The surface this nanobody covers is mostly helical: a patch of methionine, alanine and aromatic side chains, bordered by an aspartate-rich loop and a glutamate. It belongs to a phosphopantetheine-binding protein from Acetobacteraceae, and the sequence here may be just one domain. Every structure and binding effect described below was computed, not measured.

Target: MTEHTPLTRSQMRDDIAKLLRMPAGEIGDDDDLGDLGLDSMRAMALLQRWTEGGLPLDFAEMAERPSLAAWWAAAERAQSKD

Starting nanobody: QLQLVESGGGLVQAGGSMRLSCAASGSISGYVTGWHRQAPGKQRELVAAILDDGTRYDDSVKGRFTISRDNTKNTVYLQMNSLKVEDTAVYYCARHSFSRREPSYWGQGTQVTVSS

Backbone model:
Amino acid sequence: MTEHTPLTRSQMRDDIAKLLRMPAGEIGDDDDLGDLGLDSMRAMALLQRWTEGGLPLDFAEMAERPSLAAWWAAAERAQSKD
Amino acid sequence: QLQLVESGGGLVQAGGSMRLSCAASGSISGYVTGWHRQAPGKQRELVAAILDDGTRYDDSVKGRFTISRDNTKNTVYLQMNSLKVEDTAVYYCARHSFSRREPSYWGQGTQVTVSS
Repeated sequence: MTEHTPLTRSQMRDDIAKLLRMPAGEIGDDDDLGDLGLDSMRAMALLQRWTEGGLPLDFAEMAERPSLAAWWAAAERAQSKD
Repeated sequence: QLQLVESGGGLVQAGGSMRLSCAASGSISGYVTGWHRQAPGKQRELVAAILDDGTRYDDSVKGRFTISRDNTKNTVYLQMNSLKVEDTAVYYCARHSFSRREPSYWGQGTQVTVSS
């Protein structure tokens, strides 16, 4: 059984903000992350980082709904099974 | 208006190998391209993804499946070895942009059936 460190909403926001080189507070819950500059390469990097920590994220859902709120909802669901 | 066409599926015995191809009508460079599969009665799941020099695999296929890309042909491949009956599914190719300005594009799917 693989254990993992829980990802928090604020840590998810910070990871995204660092990658986009912007203040975390400027990322709105419903902002389109692509409009903020998140491209496919950066998105893949975030997903790899979080899944290497053991978080089984829904790749297709995240690709279809690129927002902090939607990504956190997916992460919350994946983590709540423990 | 990108079109993705999967090919290479069919019937194969357990333990066998099969190679799927996904031909794109336009550029896939710089985008995540993924192979997904959907078995009867189950939700569609990501099997493998490729972005330039990075790859990612579902744990159930690691060591058996390999995703690769030929940028000159705008084609992504899935080499499937040591196939198991539980690999039976419709396999879909998809290109993802992670932006609301560009939707994900999906192929029509190709059936892979693994018999014992």

Residues are numbered sequentially along each chain, with no antibody scheme. In the starting model, the binder's CDR2 loop rested on target M41 and M44. Its CDR3 set F98 among target S40, A43, F59, A63 and W71, and reached the acidic border with R100, R101 and S104. Each variant was made from the best design so far, the incumbent, and all swaps were in the binder.

S104Y, in CDR3, was predicted to weaken binding. The serine had hydrogen-bonded to target E64, and with tyrosine the nanobody could not be placed reliably. Tyrosine keeps a hydroxyl but carries it on a long, rigid ring, perhaps too far out for the same bond.

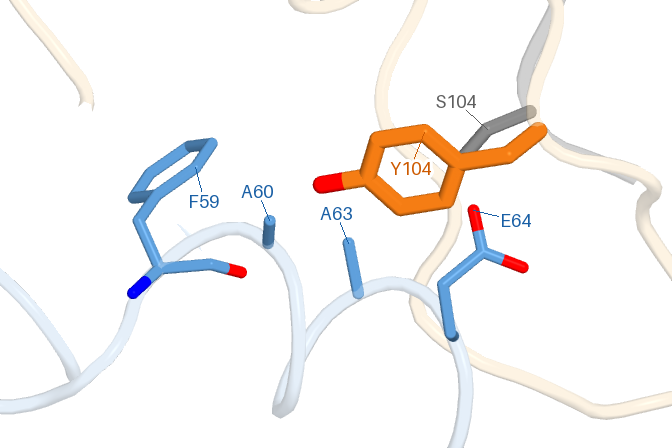
S104Y is overlaid on the earlier pose near target A63 and E64, with the old side chain gray, the new one orange and target residues blue. Each close-up shows one of several predicted models, with close polar atoms joined by dashes; only those that persist from model to model count as bonds in the text.

With L51T, H96L, S99L and S104H together, predicted affinity decreased. Binder L51 had leaned on target M41, H96 on target F59 and A63, and S104 had bonded to target E64, while S99 made only glancing contact. No dependable model emerged to show which change mattered.

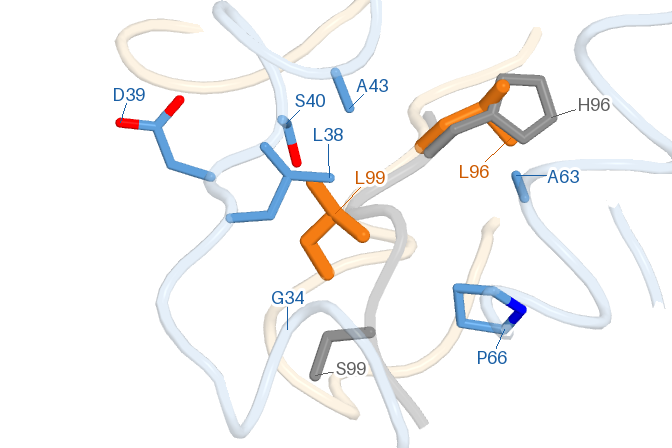
S99L and H96L are shown with target S40, A63 and P66.

G30N, T55W, S97H and S99Y were strongly disfavored by the calculation. Of the residues replaced, only S97 had a firm contact, a backbone hydrogen bond to target S40. Every swap added bulk, so crowding is plausible, but the binding geometry was too uncertain to tell.

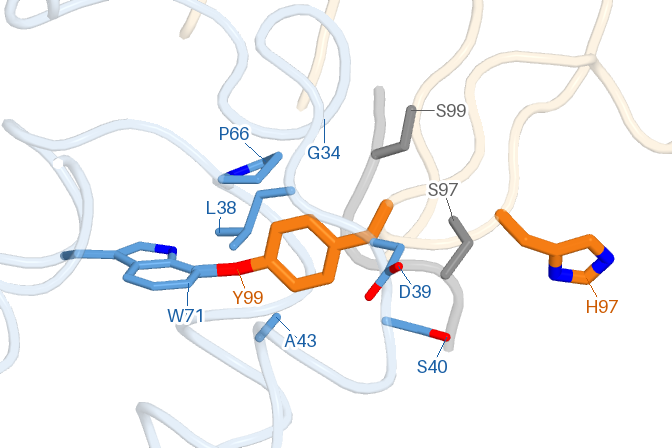
S99Y and S97H appear beside target L38, S40 and P66.

Next came L51V and R56Y in CDR2, and the modelled interface improved. Where leucine had met target M41, valine also met S40 and M44; tyrosine kept arginine's contact with target M44 and added Q48. Binder G30 and T55 gained backbone hydrogen bonds to target S40 and Q48 respectively, and binder D52 reached target M41, though F98 lost its contact with target S40. The loop seems to have settled more closely against the helix. Both swaps were carried forward.

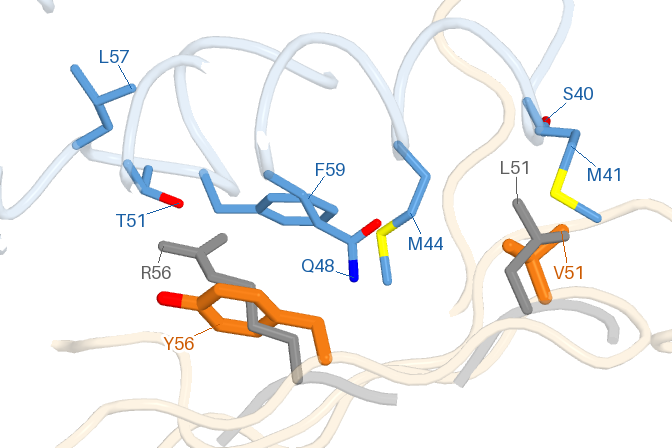
R56Y and L51V are drawn with target S40, M41, M44 and Q48.

Y56M increased predicted affinity again and became the incumbent. Methionine retained target M44 and Q48 and also reached F59, probably because a flexible, nonpolar chain can follow this greasy surface. Binder F98 regained target S40, while V51 eased away from it and binder A49 from target M44.

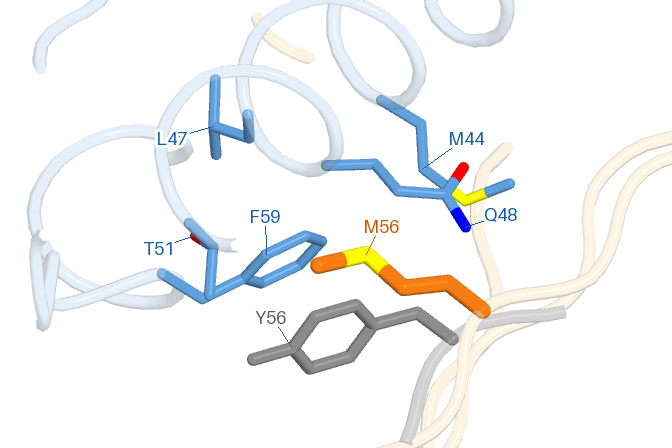
Y56M is shown among target M44, Q48 and F59.

Pairing G54A with S104D cut predicted affinity sharply. G54, in CDR2, had only grazed target M44, whereas binder S104 held target E64 through backbone and side-chain hydrogen bonds. The variant had no trustworthy placement on the target.

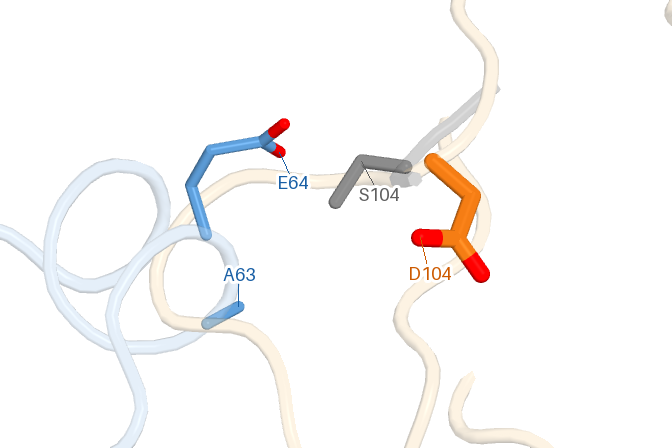
S104D from the paired variant is overlaid on the earlier pose beside target A63 and E64.

S104D alone was also heavily disfavored, again without a reliable pose. This swap therefore needed no help from G54A to do the damage. Aspartate would put a negative charge beside target E64, likely turning a hydrogen bond into repulsion.

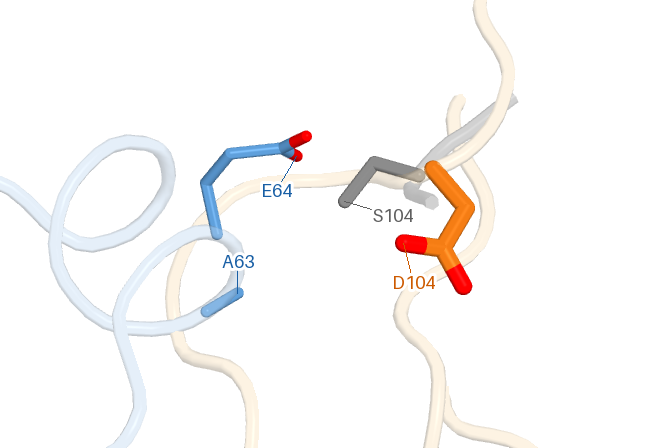
S104D alone is overlaid on the earlier pose, with target A63 and E64.

Back in CDR2, M56H made the modelled interface deteriorate. Histidine kept target Q48 but gave up M44 and F59, and binder F98 slipped off target S40. A polar ring appears to suit those hydrophobic neighbors less well than methionine.

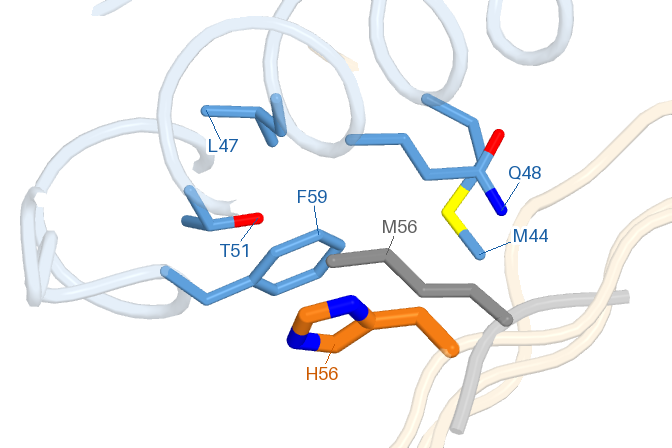
M56H is drawn near target M44, Q48 and F59.

The combination of G30H, A49L, V51M and T55L was predicted to weaken binding greatly. Binder V51 had nestled against target M41 and M44, and the other three had skimmed the same helix. Larger side chains at all four sites may have left too little room, though no credible pose was available to confirm it.

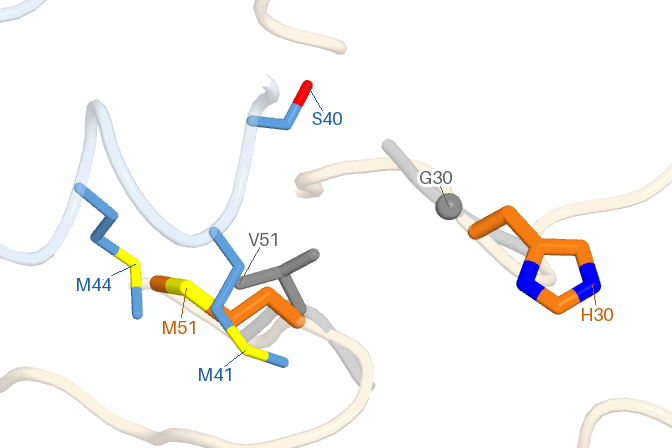
V51M and G30H are overlaid on the earlier pose by target S40, M41 and M44.

M56N lowered predicted affinity. Like histidine, asparagine held on to target Q48 and lost M44 and F59; a new contact between binder H96 and target A60 did not compensate. Both results suggest that position 56 benefits from nonpolar reach.

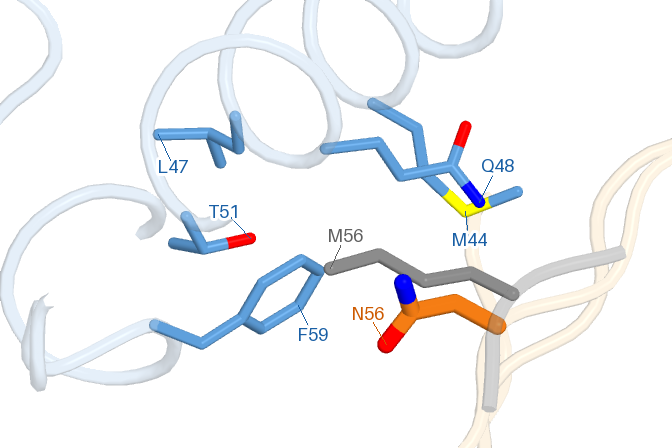
M56N appears with target M44, Q48 and F59.

The calculation disfavored V51T with R101N. Threonine, shaped much like valine, still touched target M41 and M44. In CDR3, however, arginine's salt bridge to target D35 dwindled to a faint contact. That is the more visible loss, although a hydroxyl between methionines may have had its own cost.

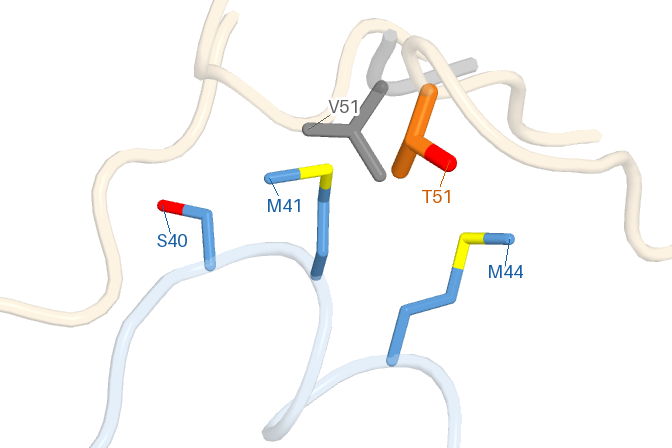
V51T is shown against target S40, M41 and M44.

With G30V, V51F, H96A and S99M, the modelled interface deteriorated badly. Alanine removed the ring that had lain against target F59 and A63, and phenylalanine brought bulk to valine's place by target M41 and M44. Binder G30 and S99 had been marginal contacts. Without a convincing pose, these effects could not be separated.

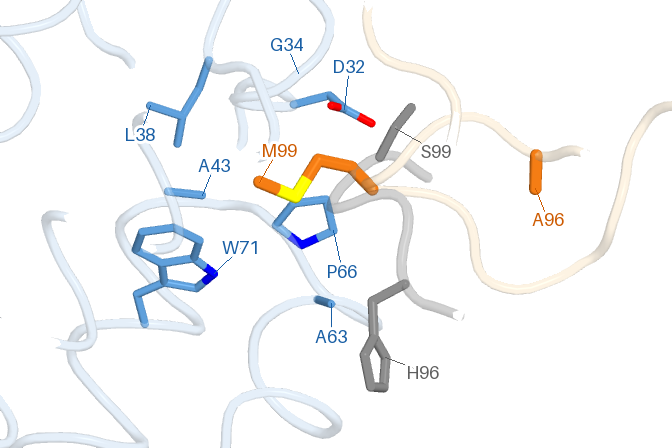
S99M and H96A are drawn with target D32, A63 and P66.

G54A, S99T, R100K and P103R together were predicted to strengthen binding, and all four entered the incumbent. Lysine reproduced arginine's hydrogen bond to the backbone of target D30, its backbone bond to target D32 and its packing against target D32 and P66. The other three remained peripheral, while framework H36 of the binder gained contact with target A60. R103 may offer some attraction to nearby target E64, but the contacts do not clearly explain the gain.

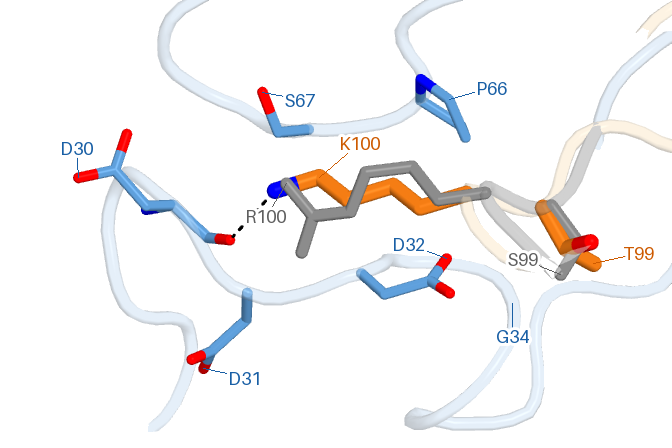
R100K and S99T appear alongside target D30, D32 and P66.

A49F, in CDR2, brought a large decrease in predicted affinity. Alanine had brushed target M44 and F59, and the new ring pressed directly against F59. Binder L46 lost that same partner, M56 lost target Q48, and binder H36 moved from target A60 to D58. The ring apparently made its contact at its neighbors' expense.

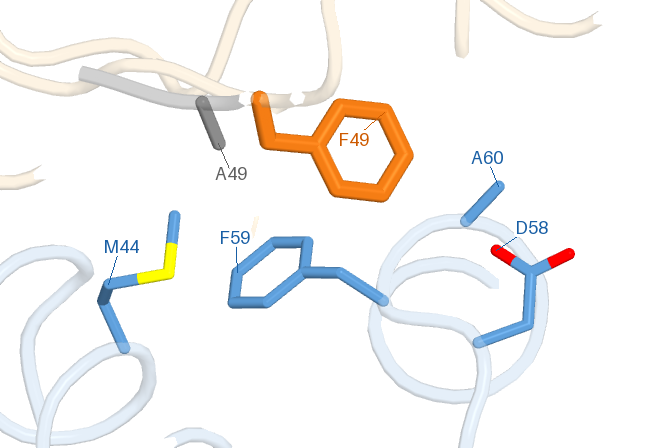
A49F is shown with target M44, D58, F59 and A60.

S104K was predicted to weaken binding substantially. Lysine lay against target E64 and formed a salt bridge, but serine's hydrogen bonds disappeared, as did the backbone bond from binder S97 to target S40. Taken with tyrosine and aspartate, this suggests that serine's size and bonding geometry matter more here than complementary charge.

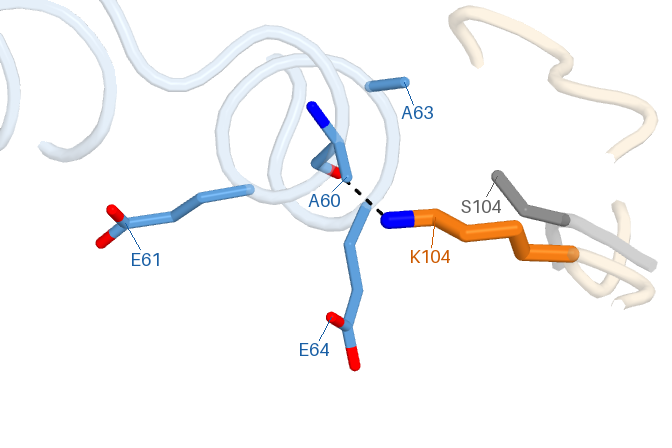
S104K is drawn beside target E61, A63 and E64.

A variant carrying M56F, F98K, T99S and S104K was strongly disfavored, and its position on the target was left unresolved. Binder F98 had been lodged among target S40, A43, L47, F59, A63 and W71, a largely hydrophobic site that should suit a charged lysine poorly. Yet M56 was replaced too, and S104K had been damaging alone, so F98K cannot be singled out.

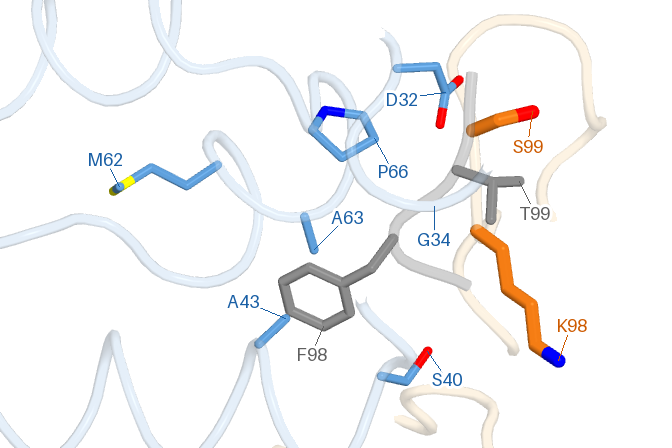
F98K and T99S are shown with target S40, A43, A63 and P66.

Predicted affinity fell steeply with R101E. The salt bridge to target D35 vanished, and glutamate found no lasting partner, as expected for an acid facing an acidic loop. The disturbance spread: binder L46 and M56 both lost target F59, and S97 lost its bond to target S40.

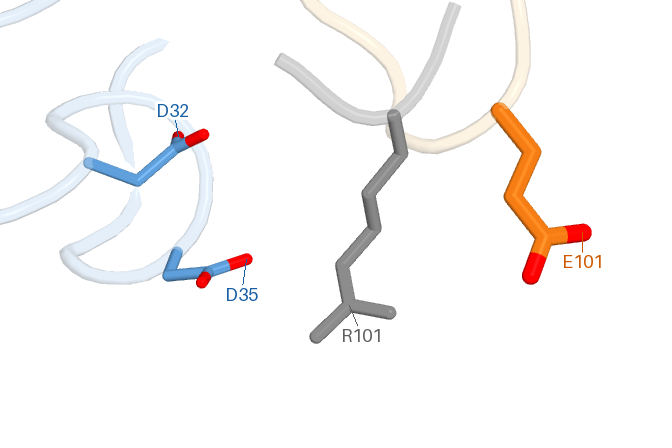
R101E appears with target D32 and D35.

Under M56A and H96W, the modelled interface deteriorated markedly. Alanine scarcely reached target M44 and Q48 and lost F59, while tryptophan added target A60 to histidine's F59 and A63. The whole nanobody shifted, gaining framework contacts with target D58 but pulling binder V32 and S97 off target S40. Either the gap or the added bulk could be responsible.

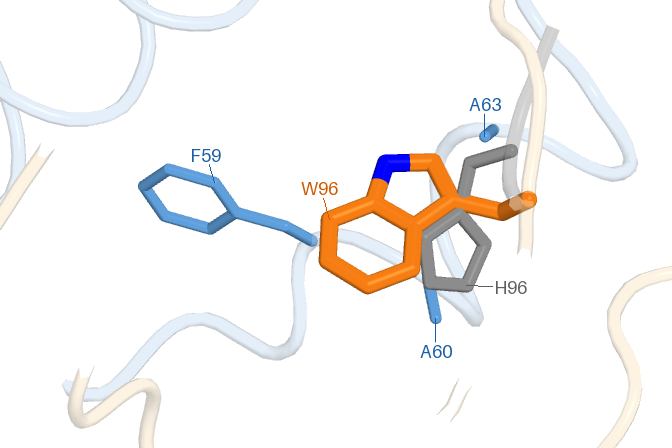
H96W is drawn against target F59, A60 and A63.

Y31S with S97W decreased predicted affinity by a wide margin. Position 31, in CDR1, only skimmed target S40 before and after. Tryptophan lost serine's backbone hydrogen bond to that residue, and binder S104 lost its backbone bond to target E64. A bulky side chain can break a backbone bond by displacing its loop, which may have happened here.

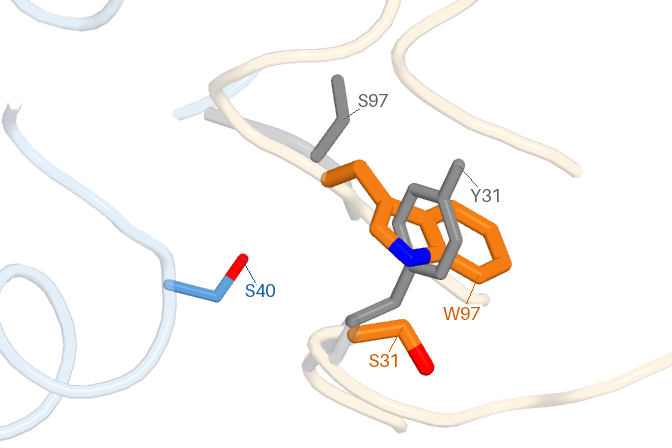
S97W and Y31S are shown with target S40.

The best design overall carried L51V, G54A, R56M, S99T, R100K and P103R. The calculation favored it strongly over the start, with moderate confidence in its modelled interface.

Final nanobody: QLQLVESGGGLVQAGGSMRLSCAASGSISGYVTGWHRQAPGKQRELVAAIVDDATMYDDSVKGRFTISRDNTKNTVYLQMNSLKVEDTAVYYCARHSFTKRERSYWGQGTQVTVSS

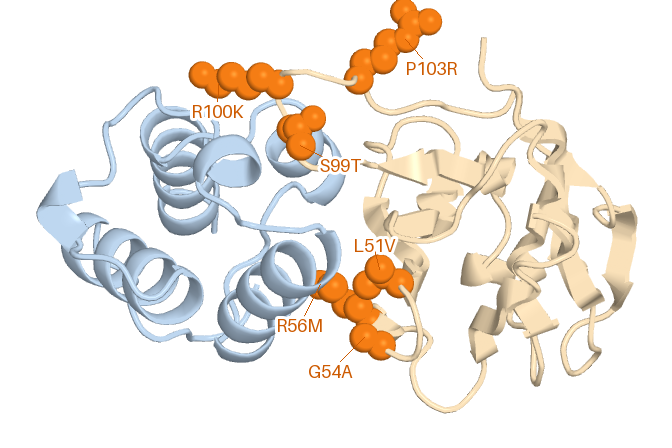
The whole final complex is shown with the target pale blue, the binder pale orange and side chains that differ from the start as orange spheres.

Against this target, the predictions favor a closely fitted hydrophobic center with polar contacts around it. On the binder, that means compact valine at 51 against target M41 and M44, and flexible methionine at 56 spanning target M44, Q48 and F59. The rings of binder H96 and F98 cover target F59 and A63, with V32 and L46 also meeting F59, although none of those four was tested alone.

At the border, the models favor lysine or arginine at binder position 100, arginine at 101 facing target D35, and small serines at 97 and 104 for the hydrogen bonds to target S40 and E64. They argue against acids at 101 or 104, short polar residues at 56, and extra bulk at 49, 104 and probably 97. A new contact, even a salt bridge, can be a poor trade if it displaces those already there.